Mutating a minibinder against a Bhargavaea STAS domain protein

The target was a STAS domain-containing protein from Bhargavaea, and the sequence used may represent a single domain of it.

Target sequence: MNDHLTREEMQQTIDQLRQQVGELESLISQMMVPIIPSIMPDTILVPFAGELTPEFSQNVVSKVLNHVAVTGTQIAILDFTALSIENPDSLSVFGRAVEELSASLSLMGIEVITVGFTPHFAREVALSGLPFVNKLKSFSTFRSALQHLMKERGMELTGANK

Starting binder, 87 residues: SNMTPEELEKERKKLLKKLDKIRKKAGKILLKYGYTKKEVEKILRNGGGISIVLHSLPDSKKHEKLIKDHDEYYERYQKIEKEIANQ

Modelled complex:
């Protein structure tokens, strides 16, 4: 009697903990890919942080594509500055997600800019032979990318004032 | 654009010569940062890869002029290639 009830109570606790872990993992996944409107009205910032899983990577691609499909986004800045990659297999999964996202955005006429690649990840991306590499613009930091975009817009605004 | 096919081909060749000079300089820089000759050769084959790796270097600001020139010429080269393909 007591051993049976104790086992059932332990199982219920395990099930509740598993549910809580699943809910927290989902919340973390949603929090790790916020889409942040830039100061520039047609530009979004997509920061990446933490360690990525295949499921998370697929969710990132879907989330960004759904956002740009219903907005007037013309430029997406993918920011990897806070990304922590401790596992070589995570680099492969992440590289494929970046490729899929970049290729899809390019087909939609959206310019893709990357910032904050580590030297190790930049080497892996450049050596991948993946087609998206030829179309990427890359900058060391978000500040550098934004300065570049502001300069381009300033030249366009000056031309428009003719 | 207003360029004839002959003018487009001339501009394409001019840009390729400029890019080749920049890529040779970029290759020497990458070797200093521990890239192997094999890796450099593969990266230099793909013009977009040069920008990505140069921007990632610890002292990328030291090479800012080279990176800017590469990105400018590569973008112009891609536009010319697109125009030639549309003829």
């Amino acid at each position: 009697m007591n051993d049976h009830l104790t086992r059932e109570e332990m199982q219920q606790t395990i099930d509740q903990l598993r549910q809580q872990v699943g809910e927290l993992e989902s919340l973390i996944s949603q929090m790790m890919v916020p889409i942040i409107p830039s100061i520039m009205p047609d530009t979004i910032l997509v920061p990446f942080a933490g360690e990525l899983t295949p499921e998370f990577s697929q969710n990132v691609v879907s989330k960004v594509l759904n956002h740009v499909a219903v907005t007037g986004t013309q430029i997406a800045i993918l920011d990897f500055t806070a990304l922590s990659i401790e596992n070589p297999d995570s680099l492969s999964v992440f590289g494929r997600a970046v490729e899929e996202l970049s290729a899809s955005l390019s087909l939609m006429g959206i310019e893709v800019i990357t910032v904050g690649f580590t030297p190790h990840f930049a080497r892996e991306v450049a050596l991948s032979g993946l087609p998206f590499v030829n179309k990427l613009k890359s900058f060391s930091t978000f500040r550098s990318a934004l300065q570049h975009l502001m300069k381009e817009r300033g030249m366009e605004l000056t031309g428009a004032n003719k | 654009s207003n360029m004839t096919p002959e003018e487009l081909e001339k501009e394409r060749k001019k840009l390729l010569k400029k890019l080749d000079k920049i890529r040779k300089k970029a290759g020497k820089i990458l070797l200093k940062y521990g890239y192997t000759k094999k890796e450099v050769e593969k990266i230099l084959r793909n013009g977009g890869g040069i920008s990505i790796v140069l921007h990632s270097l610890p002292d990328s600001k030291k090479h800012e002029k080279l990176i800017k020139d590469h990105d400018e010429y590569y973008e112009r080269y891609q536009k010319i290639e697109k125009e030639i393909a549309n003829q």

The site had two neighbouring parts. One was a target helix presenting the nonpolar Ala122, Ala126 and Leu127 around the positively charged Arg123, with Phe117 nearby. The other ran from Asn134 to Ser140 and offered backbone groups for hydrogen bonding.

In the starting binder, Tyr35, Glu39, Lys42 and Ile43 met the target helix, and Ile52 rested against target Phe117, Ala122 and Leu136. Binder His55, Glu75 and Gln78 engaged the second stretch. All structures and binding effects described here came from computation, not measurement. Each step was made from the working design, the best so far, and compared with it. Mutations always refer to the binder.

1. Changing Tyr35 to Asn and Lys42 to Ala reduced predicted binding. The loop residue Tyr35 had lain against target Arg123, and Asn replaced that packing with a hydrogen bond. Lys42, in helix 2, had packed against target Leu127 and bonded to its backbone, whereas Ala hardly reached it. Binder Gly34 also lost its backbone hydrogen bond to Arg123. Two shorter side chains probably covered the target helix less well, though their effects could not be separated.

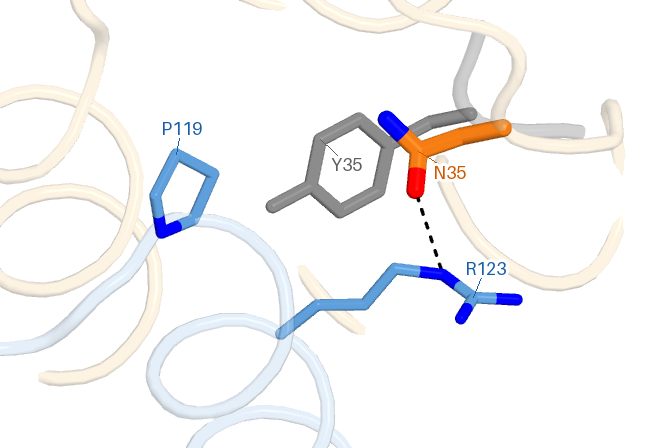
Tyr35 to Asn near target Pro119 and Arg123, with the old side chain gray, the new one orange and target residues blue. Dashes in these pictures mark polar contacts in a single prediction; only those that persist from model to model count as bonds in the text.

2. Glu39 to Lys, in helix 2, was strongly disfavored by the calculation. Glu39 had formed a salt bridge with target Arg123 while leaning on target Leu127. The variant could not be placed reliably on the target, so its contacts were unknown. The likely cause was the charge reversal, which would turn attraction to the arginine into repulsion.

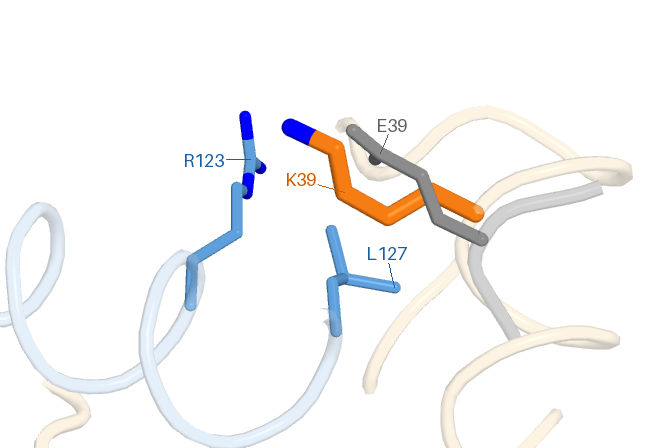
Glu39 to Lys, laid onto the earlier design's pose, with target Arg123 and Leu127.

3. The combination of Glu39 to Met, His55 to Phe and Ser56 to Ile was far inferior by the score. No dependable binding arrangement emerged. Met could not keep the salt bridge to target Arg123, and the Phe side chain could not reproduce the hydrogen bond from His55 to the backbone of target Ser138. Ile added bulk where Ser56 had only grazed target Phe117, Thr118, Pro119 and Ala122. Any of these might have contributed.

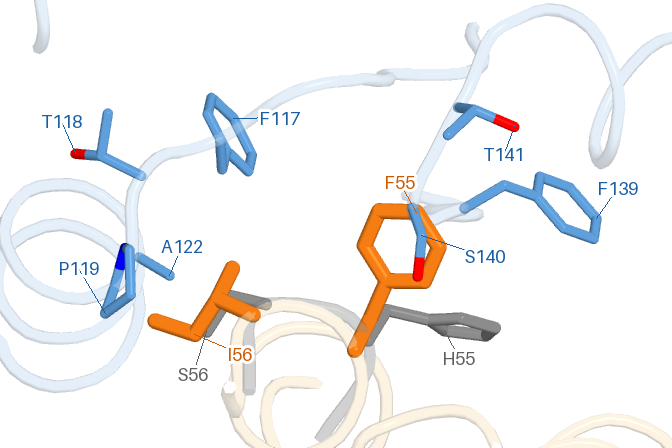
His55 to Phe and Ser56 to Ile, overlaid on the earlier pose, near target Phe117, Pro119, Ala122, Phe139 and Ser140.

4. With Ile43 to Ala and Gly49 to Ala, predicted binding was essentially unchanged, and neither mutation was kept. Ile43 had covered target Ala126 and Leu127, but Ala43 reached only Ala126. In the binder's loop, Ala49 made firmer contact with Ala126 than Gly had. Elsewhere, hydrogen bonds to target Ser138 and Asn134 appeared, while one to target Arg123 and the salt bridge to target Lys137 disappeared. Gains and losses may have roughly cancelled.

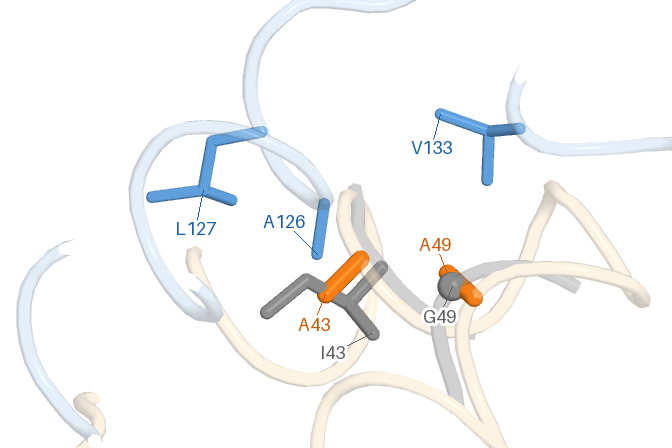
Ile43 to Ala and Gly49 to Ala beside target Ala126, Leu127 and Val133.

5. Glu75 to Trp, in helix 4, improved predicted binding, and this variant became the working design. Glu75 had packed against target Lys137 and formed a salt bridge with it. Trp gave up the charge pair but spread across target Lys135, Leu136 and Lys137. Lysines have long hydrocarbon stems on which a ring can rest, and this broader contact was probably worth more than the salt bridge. The gain came despite the loss of the hydrogen bond from binder Gly34 to target Arg123.

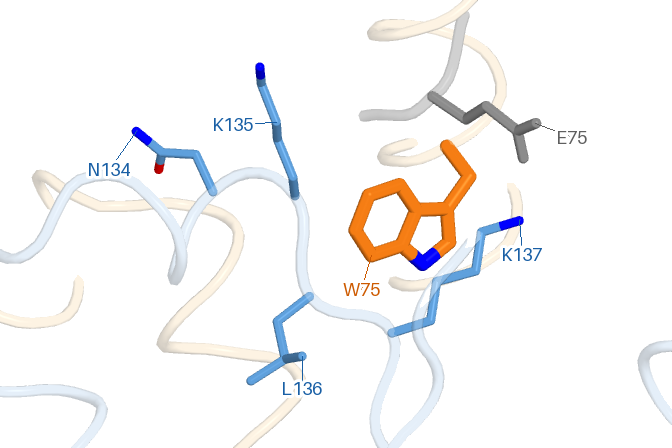
Glu75 to Trp alongside target Asn134, Lys135, Leu136 and Lys137.

6. Glu39 to Tyr, Ile43 to Met and Gly48 to Met together reduced predicted binding sharply. The modelled complex was too uncertain to yield contacts. Tyr removed the negative charge facing target Arg123, Met43 altered the shape presented to target Ala126 and Leu127, and Met48 put a long side chain where Gly had skimmed target Val133 and Asn134. Lost charge pairing and crowding were both plausible causes.

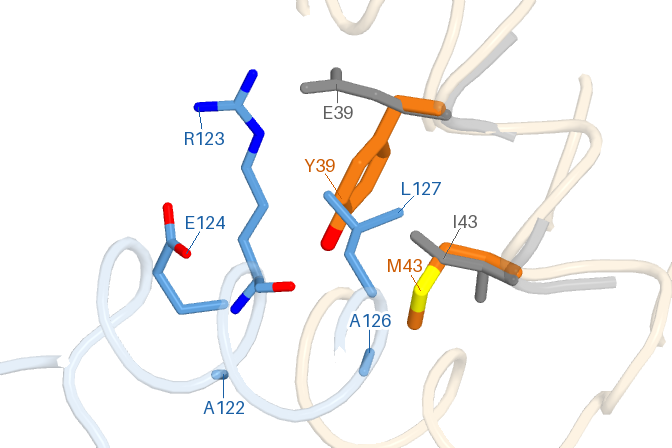
Glu39 to Tyr and Ile43 to Met, placed on the earlier pose, with target Ala122, Arg123, Ala126 and Leu127.

7. Tyr35 to Arg was far inferior by the score. Where the ring had rested on target Arg123, two positive charges now sat close together and presumably repelled each other. Binder Trp75 also lost its packing with target Lys135 and Leu136, suggesting that the disturbance spread across the interface.

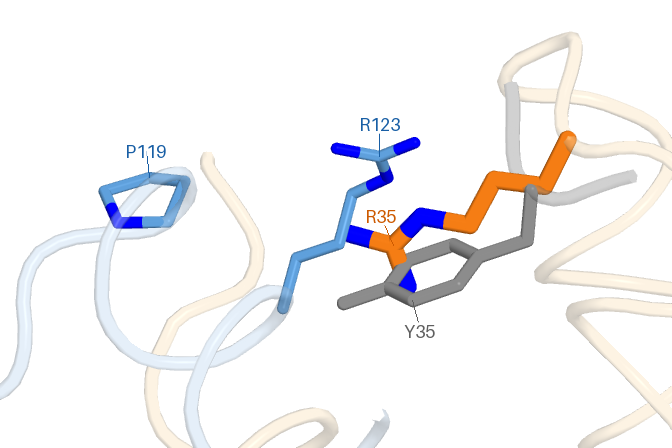
Tyr35 to Arg near target Pro119 and Arg123.

8. Tyr33 to His, His55 to Asn and His63 to Phe were jointly favored by the calculation, and all three entered the working design. In helix 3, His55 had hydrogen-bonded to the backbone of target Ser138 and packed against Ser138 and Phe139. Asn55 bonded to the backbones of both target Ser138 and Ser140, and packed against Phe139 and Ser140. Binder Ser51 gained a bond to the Ser138 backbone too. A compact amide can both donate and accept hydrogen bonds, which seemed to suit this loop. Positions 33 and 63 had no persistent target contact before or after, but a contribution from them could not be excluded.

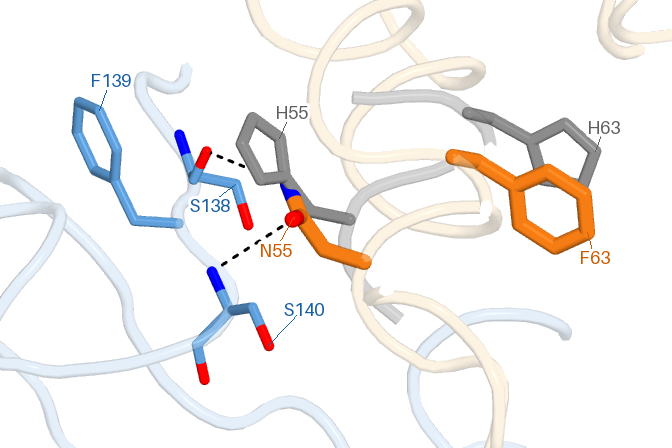
His55 to Asn and His63 to Phe, shown with target Ser138, Phe139 and Ser140.

9. After Ile43 to Glu and Asn46 to Arg, both in helix 2, predicted binding was greatly reduced. The binder found no trustworthy placement. Ile43 had sat on the nonpolar target Ala126 and Leu127, where burying a carboxylate would probably be costly. Arg46 also introduced bulk and charge where Asn had only brushed target Asn134, so neither mutation could be blamed alone.

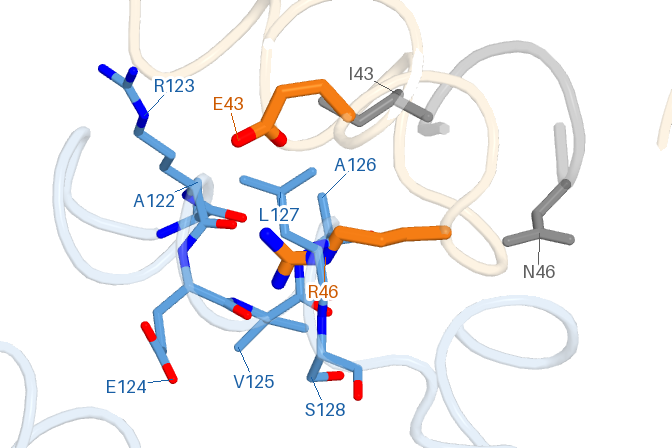
Ile43 to Glu and Asn46 to Arg, superimposed on the earlier pose, along target Ala122 to Ser128.

10. Ser56 to Glu, in helix 3, was inferior by the score. The longer side chain turned marginal contacts with target Thr118, Pro119 and Ala122 into packing, and new hydrogen bonds to target Asn134 formed elsewhere. However, binder Ser51 and Asn55 both lost their bonds to the target Ser138 backbone, as did binder Lys42 to that of target Leu127. Fitting a charged group against this largely nonpolar patch may have shifted the binder.

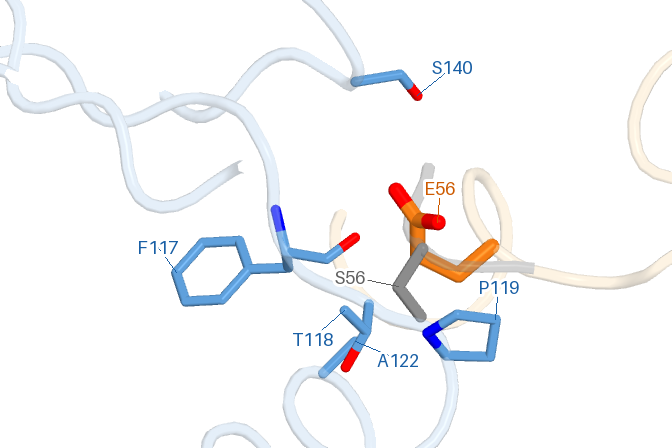
Ser56 to Glu among target Phe117, Thr118, Pro119, Ala122 and Ser140.

11. Val53 to Ile, in helix 3, was heavily disfavored by the calculation. Val had lightly touched target Ala122, Arg123 and Ala126, and Ile pressed against all three. Meanwhile, binder Ser51 and Asn55 lost their bonds to target Ser138, Asn55 left target Phe139, and binder Lys68 approached the like-charged target Lys151. One extra methylene group appeared enough to wedge helix 3 out of position, so added packing was not necessarily a benefit.

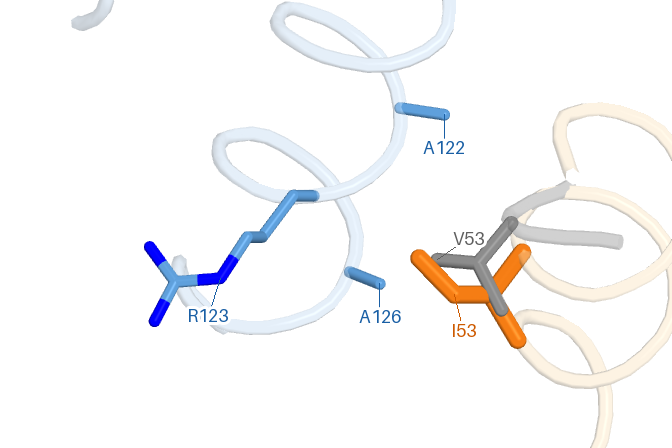
Val53 to Ile facing target Ala122, Arg123 and Ala126.

12. Pairing Gly49 to Ala with Asp71 to Glu reduced predicted binding. Ala49 again settled against target Ala126, while position 71 merely exchanged a faint contact with target Ser138 for one with Phe139. Hydrogen bonds from binder Gly48 to target Asn134 and from binder Ser51 to Ser138 were lost, which may explain the decline. Ala49 had also been part of the neutral pair in step 4, so its own effect remained unresolved.

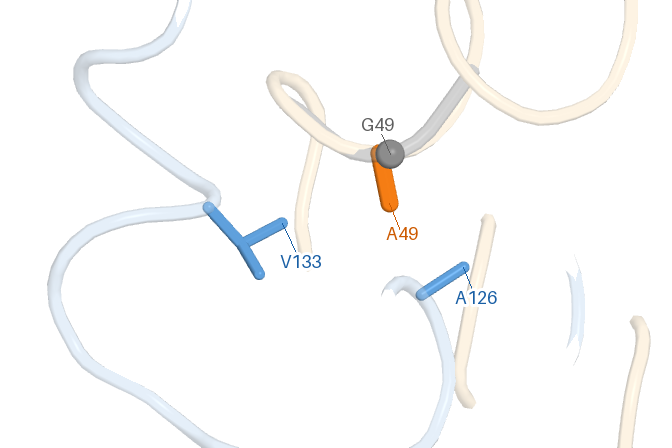
Gly49 to Ala next to target Ala126 and Val133.

13. The variant carrying Gly48 to Ser, Ile52 to Ala and Trp75 to Glu was far inferior by the score. Position 48 traded its backbone hydrogen bond to target Asn134 for packing against target Val133. Ala52 still reached target Phe117 but lost Ala122. Glu75 scarcely met target Lys137, whereas Trp had spanned Lys135 to Lys137. Losing nonpolar contact on both parts of the site was a likely cause, and step 5 supported a role for position 75.

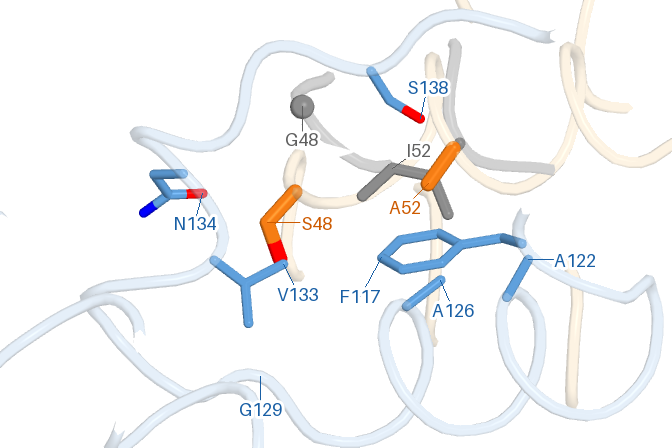
Gly48 to Ser and Ile52 to Ala with target Phe117, Ala122, Val133 and Asn134.

14. Ser51 to Lys, in helix 3, was disfavored by the calculation. Lys still hydrogen-bonded to the backbone of target Ser138, but binder Asn55 no longer packed against target Phe139. The longer chain may have displaced its neighbour, although the contacts explained little of this result.

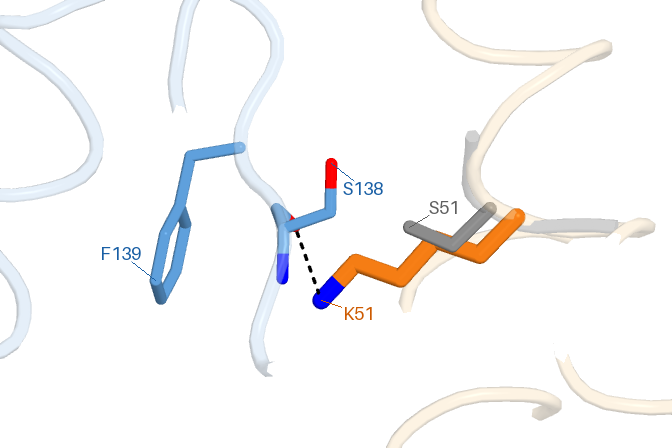
Ser51 to Lys beside target Ser138 and Phe139.

15. With Gly34 to Asp and Tyr74 to Phe, predicted binding improved, and both were carried into the working design. Gly34 had made only glancing contact with target Arg123, whereas Asp34 bonded to it through the binder's backbone. The negative charge may have helped, though no salt bridge appeared. Phe74, lacking the hydroxyl, exchanged a bond to the target Asn134 backbone for packing against target Lys135. Binder Asn46 gained bonds to the backbones of target Ala126 and Leu127 and contact with Gly129, while binder Lys42 and Gly48 lost their bonds to Leu127 and Asn134, respectively. The credit could not be divided between the mutations.

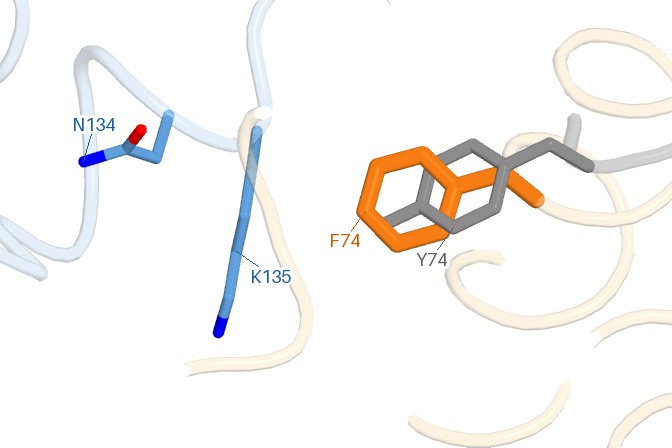
Tyr74 to Phe near target Asn134 and Lys135.

16. Tyr35 to Arg, Ile52 to Val and Val53 to Phe were together strongly disfavored by the calculation. No reliable complex was obtained. Arg35 had already fared badly by itself beside target Arg123. Val52 shortened a side chain that had rested on target Phe117 and Ala122, and Phe53 added a ring near Ala122, where even Ile had seemed too large. Repulsion and poor fit probably combined.

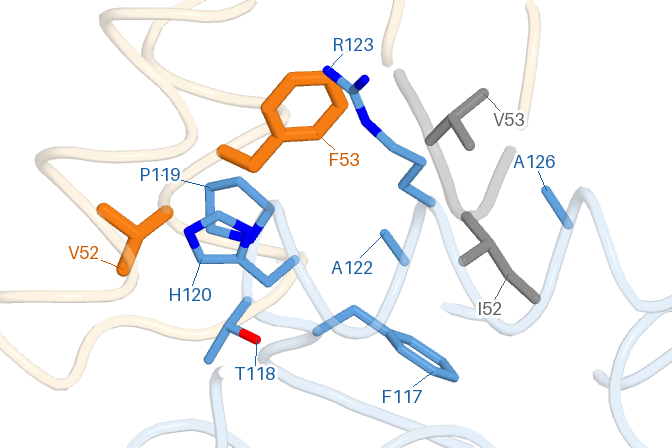
Ile52 to Val and Val53 to Phe, laid onto the earlier pose, with target Phe117, Ala122, Arg123 and Ala126.

The best design overall came from step 15. It carried Tyr33 to His, Gly34 to Asp, His55 to Asn, His63 to Phe, Tyr74 to Phe and Glu75 to Trp. It was far superior to the start by the score, and its interface was predicted with confidence.

Final sequence: SNMTPEELEKERKKLLKKLDKIRKKAGKILLKHDYTKKEVEKILRNGGGISIVLNSLPDSKKFEKLIKDHDEYFWRYQKIEKEIANQ

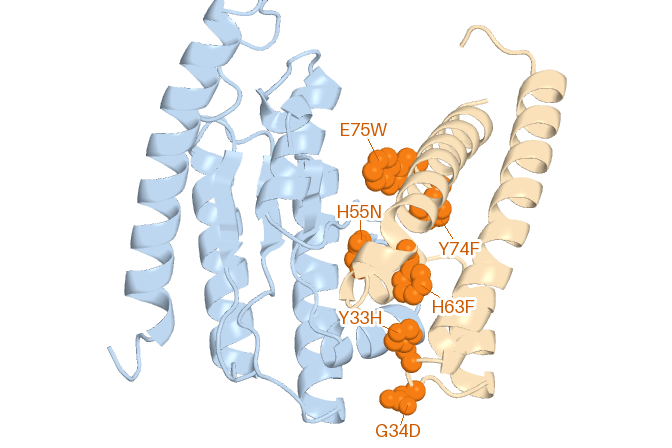
The whole final complex, with the target pale blue, the binder pale orange and side chains that differ from the start as orange spheres.

Against the target helix, the predictions favored surrounding Arg123 with an acid at binder position 39, a tyrosine ring at 35 and a backbone hydrogen bond from 34. Target Ala126 and Leu127 were covered by binder Ile43, with Lys42 also resting on Leu127 and Asn46 bonding to their backbones. Binder Ile52 supplied nonpolar contact with target Phe117 and Ala122, beside a compact Val53.

Along the second stretch, the predictions favored small polar side chains at binder positions 51 and 55, near the target Ser138 backbone, and a large aromatic at 75. In the final model, Trp75 lay against target Lys137, Phe139 and His148, while binder Phe74 and Gln78 engaged target Lys135. Of the retained mutations, only Trp75 had been tested alone.

The calculation disfavored positive charge near target Arg123, every variant that replaced binder Glu39, and the larger side chains tried at 51, 53 and 56. Extra packing from helix 3 did not help predicted binding when the hydrogen bonds to target Ser138 were lost with it.